# An antibody Fv at the Toprim domain of RecR

The target is the Toprim domain of recombination protein RecR from Pelodictyon phaeoclathratiforme.

Target sequence: SVICVVESPVDMLAFEKTGHYKGLYHVLHGVISPLDGIGPDDIKVRELLLRFTMPQSPAVREVVLALNPTIEGETTALYLSKLLKPLGIHVTKIARGIP

Starting Fv, numbered sequentially along each chain: VH: QVQLVQSGAEVKKPGASVKVSCKAFGYTFTDVIIHWVRQAPGQGLEWVGWIFPKYGVTNYAQKFQGRVTMTRDTSISTAYMELSRLRSDDTAVYYCARDSEDDSKGSGLVYWGQGTMVTVSS VL: DIQMTQSPSSVSASVGDRVTIACRASQSIIIFLNWYQQRPGKAPQLLIYAANKLYSGVPSRFSGSGSGTDFTLTINSLQPEDFATYYCQQGYSLPPTFGGGTKLEIK

Co-folded model of the target and the binder:
Amino acid sequence: SVICVVESPVDMLAFEKTGHYKGLYHVLHGVISPLDGIGPDDIKVRELLLRFTMPQSPAVREVVLALNPTIEGETTALYLSKLLKPLGIHVTKIARGIP
Amino acid sequence: QVQLVQSGAEVKKPGASVKVSCKAFGYTFTDVIIHWVRQAPGQGLEWVGWIFPKYGVTNYAQKFQGRVTMTRDTSISTAYMELSRLRSDDTAVYYCARDSEDDSKGSGLVYWGQGTMVTVSS
Amino acid sequence: DIQMTQSPSSVSASVGDRVTIACRASQSIIIFLNWYQQRPGKAPQLLIYAANKLYSGVPSRFSGSGSGTDFTLTINSLQPEDFATYYCQQGYSLPPTFGGGTKLEIK
Repeated sequence: SVICVVESPVDMLAFEKTGHYKGLYHVLHGVISPLDGIGPDDIKVRELLLRFTMPQSPAVREVVLALNPTIEGETTALYLSKLLKPLGIHVTKIARGIP
Repeated sequence: QVQLVQSGAEVKKPGASVKVSCKAFGYTFTDVIIHWVRQAPGQGLEWVGWIFPKYGVTNYAQKFQGRVTMTRDTSISTAYMELSRLRSDDTAVYYCARDSEDDSKGSGLVYWGQGTMVTVSS
Repeated sequence: DIQMTQSPSSVSASVGDRVTIACRASQSIIIFLNWYQQRPGKAPQLLIYAANKLYSGVPSRFSGSGSGTDFTLTINSLQPEDFATYYCQQGYSLPPTFGGGTKLEIK
């Protein structure tokens, strides 16, 4: 199955309105921002990772990173990719906003 | 073919500053985080901070906040770490280390520079 | 910060022995634990990532295990080149943090 990762509930609703995605969502409720002192423990990164490491999880997984095209969004996408790929998860990034 | 080459050893007096360079070869410099890690003689590894060269975004260990500045020059694929107001307990080997590649061939600090000895003595 | 505690701080062993090194995190890091080997006078080298995955080119006598807070590095059939200091490091949370190291010496 596929999980679409977004920054906020508003972004999730915008993505849902396209009508082209039928998978699951994960809402981070923020982005990593070194300038603001916001790290991975301040947003829902742990919760995302636990969805893939629990015993009942599907064996093959894909994550779509639908973060905003900002410095913070790209930094967060880089960080998440570093954690997800060692778990054997296929990571796709959405170019220039949400389709 | 990935290689990180650091500047040479430095001897400094207390209160001075040091700037260590780390030139990257064999990959796209802007796409991968560079970490700085130090090791005092006979001691373990201590993380100093990282820089994401694409944007110059940094994150520093609390212990070094206010004394360390990490920068980069993307035109020559080089990262820098400057540590100011040096004390004798800053004597250490300073390493730059590249984070893993995005293609899942590993995780953690995969490629390390040769290290730069910084000695702070009166 | 997540503190990483290694034990023992040093171990003496003979070629051919099985050596086990422990690493404990102050809070769960799931599986995001790395092991490094540092030979005298050299930079550290990655051995194991994601708790149990061998980095490319690492001999199969090295293995890692654990999850959550308790992790183990095992060297089966110790070789002379395994003389080094071993460090664990959590890569889950910022700042990344290292264990204090375990020095492996030949008896």

All structures and outcomes here are computed predictions, with no laboratory measurement behind them.

## Heavy-chain CDR2 and the helix around target Glu74

Consider H:Y55K/L:I29V/L:Y92F, where H: and L: mark the binder's heavy and light chains and target residues go unprefixed. Predicted affinity is neither raised nor lowered relative to the parent, the best design so far, which remains the starting Fv. H:Tyr55 rests against Ile71 and Glu74 and hydrogen-bonds to the latter, whereas lysine finds no lasting partner. L:Phe92 keeps the tyrosine's contact with Leu49 and its backbone hydrogen bond to Tyr79, adding Val45, Arg46 and Leu83. L:Val29 only grazes Arg46. These changes may cancel, or each may matter little.

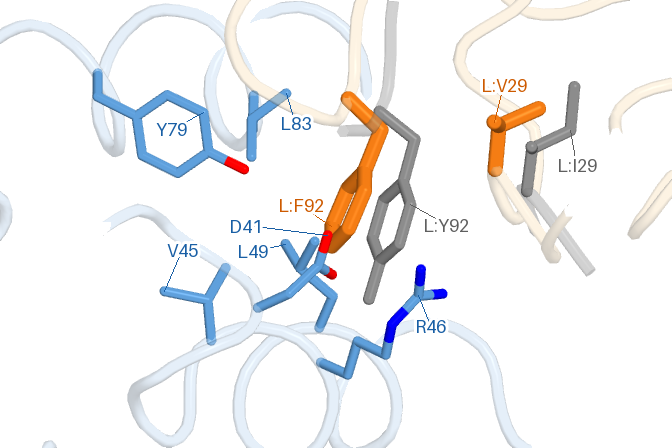
L:Y92F and L:I29V near Arg46, Leu49 and Tyr79, with old side chains in gray, new ones in orange and target residues in blue. Each close-up shows one of several predicted models, with close polar atoms joined by dashes; only those that persist from model to model count as bonds in the text.

Once H:F52W is made, the binder is expected to grip the target more tightly, and this mutant becomes the parent. Phenylalanine lies against Leu78 alone, while the larger indole also covers Glu74 and Thr75. Broader coverage of the helix probably accounts for the gain, which comes even though H:Asp102 loses its packing and salt bridge with Lys85.

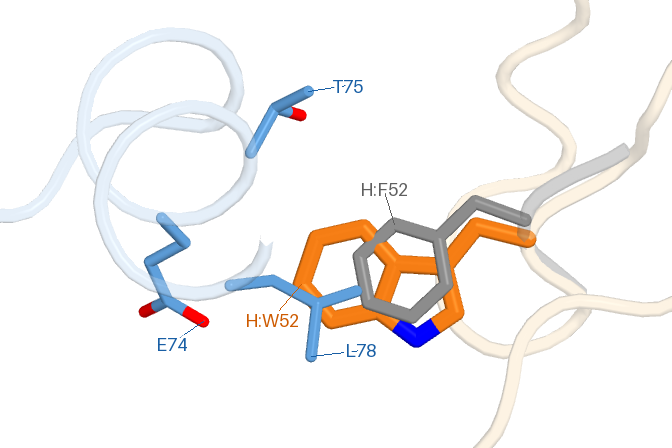
H:F52W beside target Glu74, Thr75 and Leu78.

Against this parent, H:K54N likely ties on binding and is not kept. The lysine forms a salt bridge with Glu74, and the shorter, neutral asparagine makes no persistent contact. The ion pair seems to be worth little, as is common where water competes for the charges.

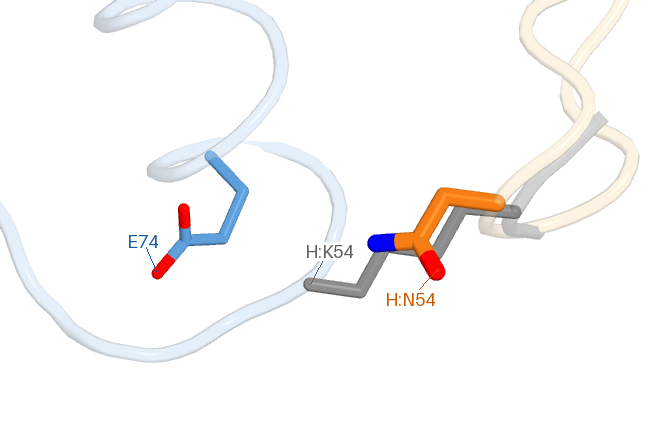
H:K54N beside target Glu74.

## Light-chain CDR1 and target Arg46

The swap L:I30E is made, and the predicted outcome is a large decline in binding. Isoleucine sits against Leu49 and Thr53; glutamate gives this up for a salt bridge with Arg46. The site apparently favors nonpolar packing, and the new ion pair may not repay the cost of stripping water from a carboxylate.

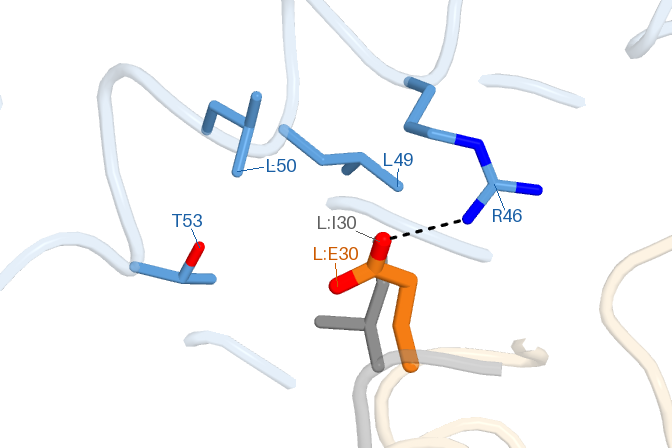
L:I30E with target Arg46, Leu49, Leu50 and Thr53.

The L:S28L mutant is modelled as binding less tightly than the parent. L:Ser28 makes a backbone hydrogen bond with Arg46, which gives way to simple packing when leucine takes its place. Since leucine has the same backbone atoms, its bulk presumably disturbs the local geometry. Neither CDR1 swap is retained.

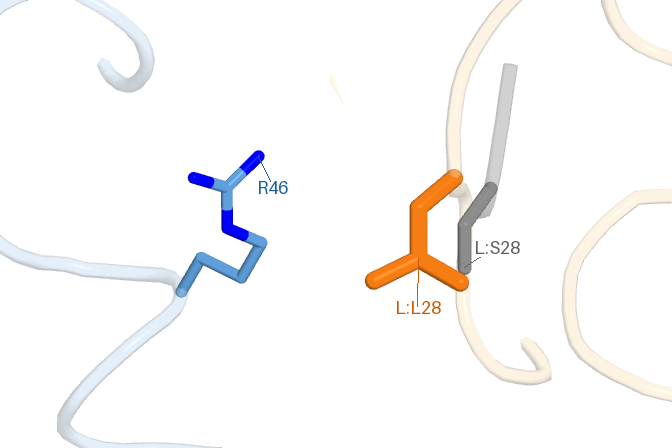
L:S28L beside target Arg46.

## The rim, from target Ile71 to Pro86

Consider H:Y55R/H:S107Y/L:S93R. Predicted affinity is lowered, and the parent stands. H:Arg55 stays against Ile71 and replaces the hydrogen bond to Glu74 with a salt bridge, while L:Arg93 makes a similar exchange at Asp41. H:Tyr107 leans on Lys85 and Pro86, where serine only brushed the surface. However, the binder shifts on the target. H:Trp52 leaves Thr75, and H:Trp50 and H:Asn59 leave Pro34, although H:Ile33 reaches Lys82 and H:Asp102 pairs with Lys85. The displacement may outweigh the local gains, but no single swap can be blamed.

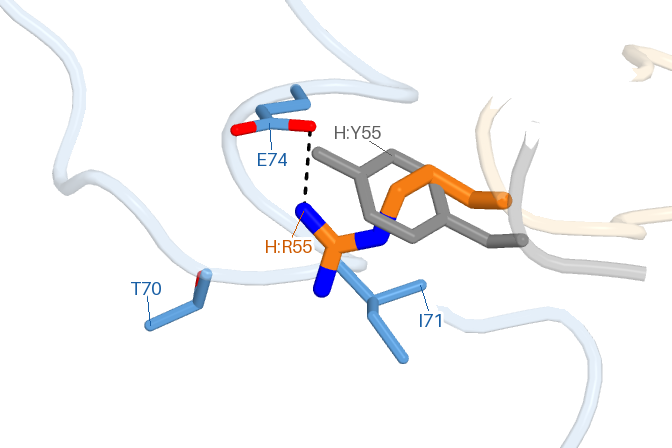
H:Y55R with target Thr70, Ile71 and Glu74.

Once H:Y55W/H:T58I/H:D103Q is made, the binder is predicted to hold on about as tightly as the parent, which is kept. H:Trp55 covers Ile71 and Glu74 without the tyrosine's hydrogen bond. H:Ile58 skims Pro34 just as threonine does, and H:Gln103 extends the aspartate's contact with Lys85 to Lys82 and Pro86. The wider contact brings no evident net benefit.

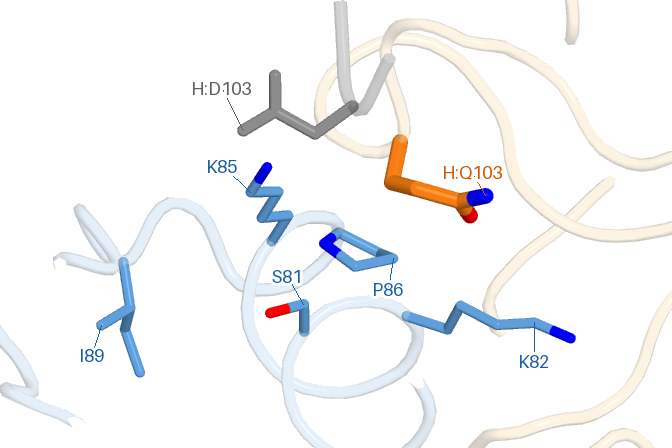
H:D103Q with target Ser81, Lys82, Lys85 and Pro86.

Against the parent, H:Y55S is a predicted tie and is set aside. Serine still touches Ile71 but loses the packing and hydrogen bond at Glu74, while elsewhere H:Asp102 engages Ser81 and Lys85. The aromatic ring appears dispensable, although the gains in heavy-chain CDR3 could mask a cost.

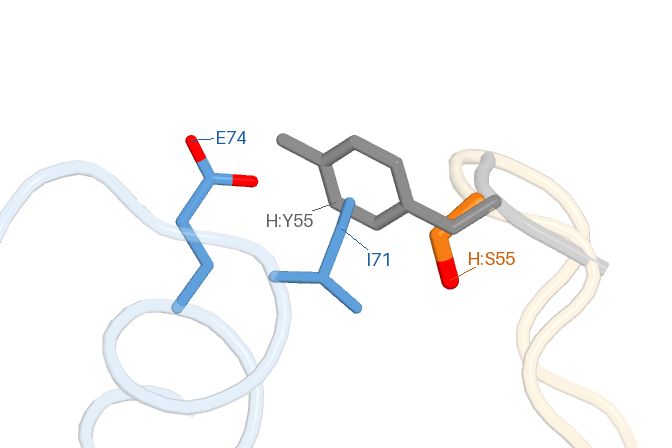
H:Y55S beside target Ile71 and Glu74.

The swaps H:V57I/H:T58L/L:Y49K are made together, and the computed result is a steep decline in binding, so they are dropped. H:Ile57 settles against Pro34 and Ile71, which valine scarcely reaches, and H:Leu58 remains marginal at Pro34. H:Ser100 gains a backbone hydrogen bond to Lys82, and H:Asp102 a salt bridge to Lys85. The visible loss is the ring of L:Tyr49 on Pro86, for which lysine offers no substitute. Aromatic faces suit proline rings, making this a plausible cause, though the swap is not tested alone.

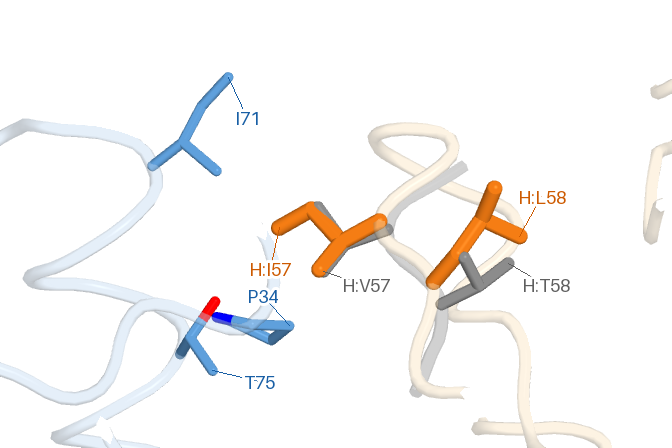
H:V57I and H:T58L with target Pro34, Ile71 and Thr75.

## Packing at target Leu78 and Pro86

The H:I33Y mutant is predicted to bind less tightly than the parent and is not carried forward. Tyrosine preserves the isoleucine's contact with Leu78 and adds a hydrogen bond to the backbone of Thr75. Across the interface, however, L:Ser28 loses its backbone bond to Arg46. The larger ring may fit only at the expense of contacts elsewhere.

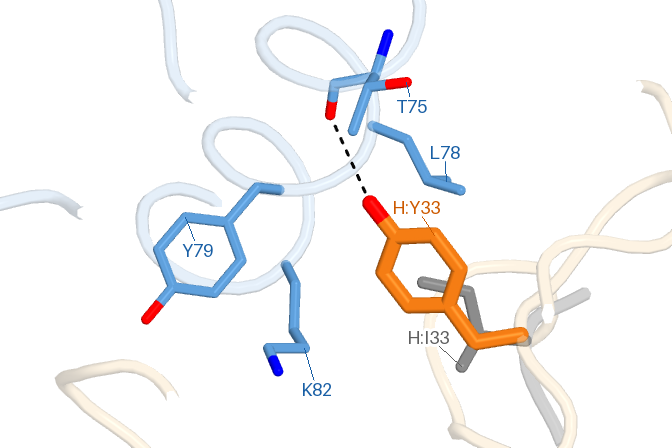
H:I33Y among target Thr75, Leu78, Tyr79 and Lys82.

Consider L:Y49F. Computed affinity is essentially unchanged, and the parent keeps its tyrosine. Either ring lies against Pro86, which suggests that the aromatic face does the work and the hydroxyl adds little.

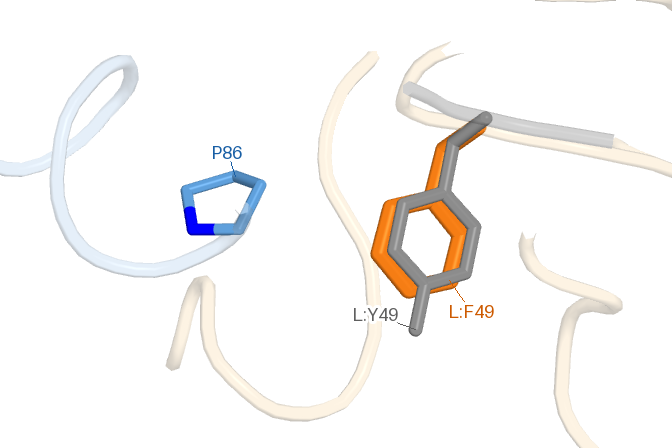
L:Y49F beside target Pro86.

## Heavy-chain CDR3 and target Lys82

Once H:D99E is made, the binder is expected to hold the target more tightly, and the mutant takes over as parent. Glutamate maintains the salt bridge with Lys82 without the aspartate's close packing. H:Ser100 gains a backbone hydrogen bond to Lys82, and H:Asp103 touches and hydrogen-bonds to Ser81, while H:Trp50 leaves Pro34. The extra methylene may let the loop settle more favorably along the helix.

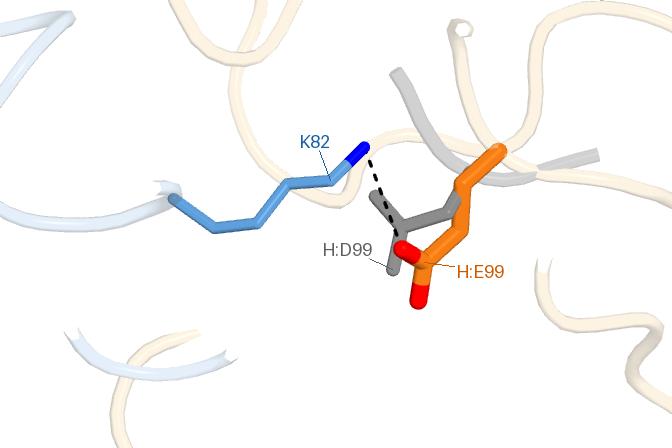
H:D99E beside target Lys82.

Against that parent, H:E99W/H:D103L/L:P95S wins on predicted binding, and all three swaps are carried forward. H:Trp99 trades the salt bridge for packing on Leu78 and Lys82. H:Leu103 stays against Lys82 and Lys85, giving up the aspartate's ion pairs with them and its contact with Ser81. Neither L:Pro95 nor L:Ser95 engages the target steadily.

Elsewhere, H:Trp50 returns to Pro34, L:Ile30 reaches Leu50 and L:Ser28 adds a hydrogen bond to Arg46. H:Ser100 and H:Gly106 lose backbone bonds to Lys82, and H:Ser104 leaves Lys85. Lysine has a long hydrocarbon stem, and covering it may be worth more here than pairing its charge, but the credit belongs to the swaps as a group.

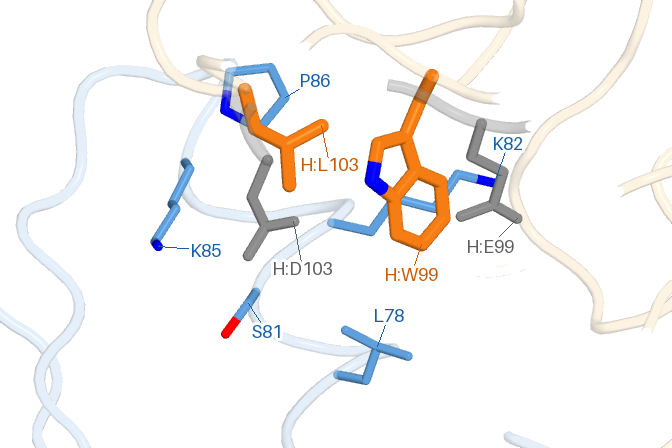
H:E99W and H:D103L with target Leu78, Ser81, Lys82 and Lys85.

## The surfaces around target Leu49 and Thr75

The binder receives L:I31L/L:K53R/L:Y92H, and the predicted outcome is a large decline, leaving the parent in place. L:Tyr92 now nestles among Pro40, Asp41, Arg46 and Leu49 and hydrogen-bonds to Asp41; histidine retains only the backbone bond to Tyr79. L:Leu31 adds Leu87 to the existing contact with Thr53, and L:Arg53 stays on Leu87 while bonding to the backbone of Pro86.

In the heavy chain, H:Trp99 loses Leu78 and H:Leu103 loses Lys82, although H:Glu101 reaches Lys82 and polar contacts to Glu74 return. Loss of the tyrosine's packing is a reasonable explanation, but the other swaps cannot be excluded.

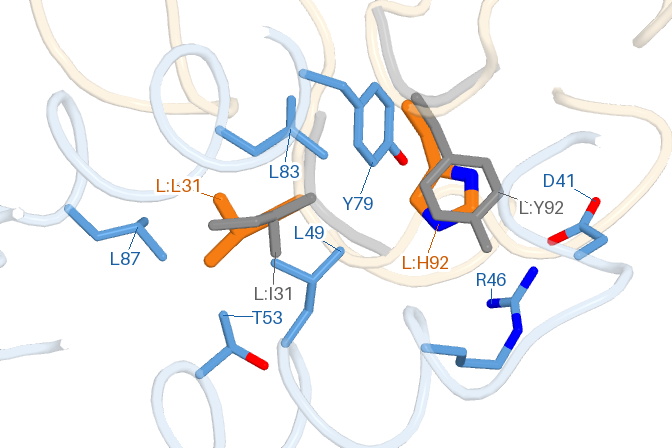
L:Y92H and L:I31L with target Asp41, Arg46, Leu49, Thr53, Tyr79 and Leu87.

The H:W52M/H:Y55Q/L:I30Q mutant is predicted to bind far less tightly than the parent and is discarded. It cannot be placed reliably on the target, so no new contacts are available to explain the result. In the parent, H:Trp52 covers Glu74, Thr75 and Leu78, H:Tyr55 meets Ile71 and Glu74, and L:Ile30 lies on Leu49, Leu50 and Thr53. The earlier single swaps cast more suspicion on the loss of H:Trp52 and L:Ile30 than on that of H:Tyr55.

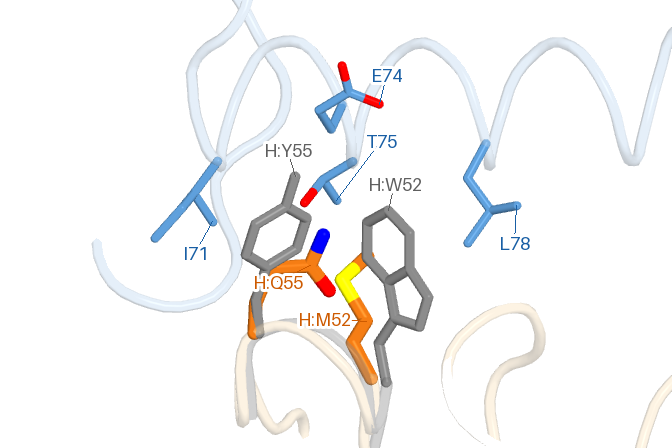
H:W52M and H:Y55Q, laid onto the parent's pose, with target Ile71, Glu74, Thr75 and Leu78.

## The interface as a whole

The best design of the series differs from the start by H:F52W/H:D99W/H:D103L/L:P95S. Its predicted binding is far better, and its interface is modelled with confidence.

Final sequence: VH: QVQLVQSGAEVKKPGASVKVSCKAFGYTFTDVIIHWVRQAPGQGLEWVGWIWPKYGVTNYAQKFQGRVTMTRDTSISTAYMELSRLRSDDTAVYYCARWSEDLSKGSGLVYWGQGTMVTVSS VL: DIQMTQSPSSVSASVGDRVTIACRASQSIIIFLNWYQQRPGKAPQLLIYAANKLYSGVPSRFSGSGSGTDFTLTINSLQPEDFATYYCQQGYSLSPTFGGGTKLEIK

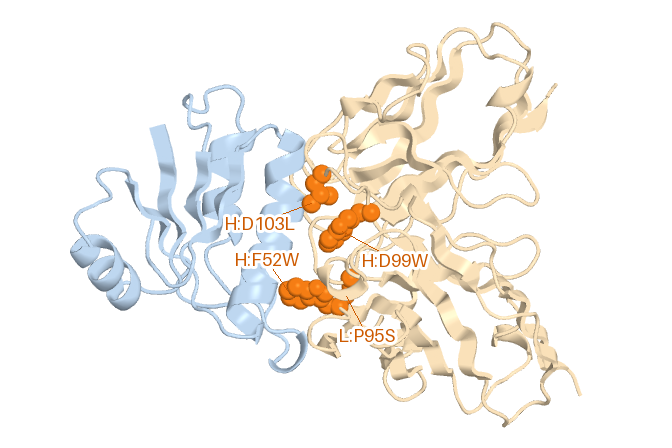
The final complex, with the target in pale blue, the binder in pale orange and side chains that differ from the start as orange spheres.

The predictions favor broad nonpolar coverage of the target helix from Glu74 to Lys85. Tryptophan at H:52 has direct support from a single swap, and isoleucine does better than tyrosine at H:33. At H:99, glutamate is preferred to aspartate, and tryptophan does better still when accompanied by H:Leu103 and L:Ser95.

On the light chain, they favor an aliphatic side chain at L:30 against Leu49 and a small serine at L:28 beside Arg46. With less certainty, because the losses come from combined swaps, they also favor tyrosine at L:92 and an aromatic ring, either tyrosine or phenylalanine, at L:49 over Pro86. H:54 and H:55 tolerate smaller polar residues.

The changes to avoid are a carboxylate at L:30, added bulk at L:28 or H:33, and new salt bridges obtained at the cost of established packing.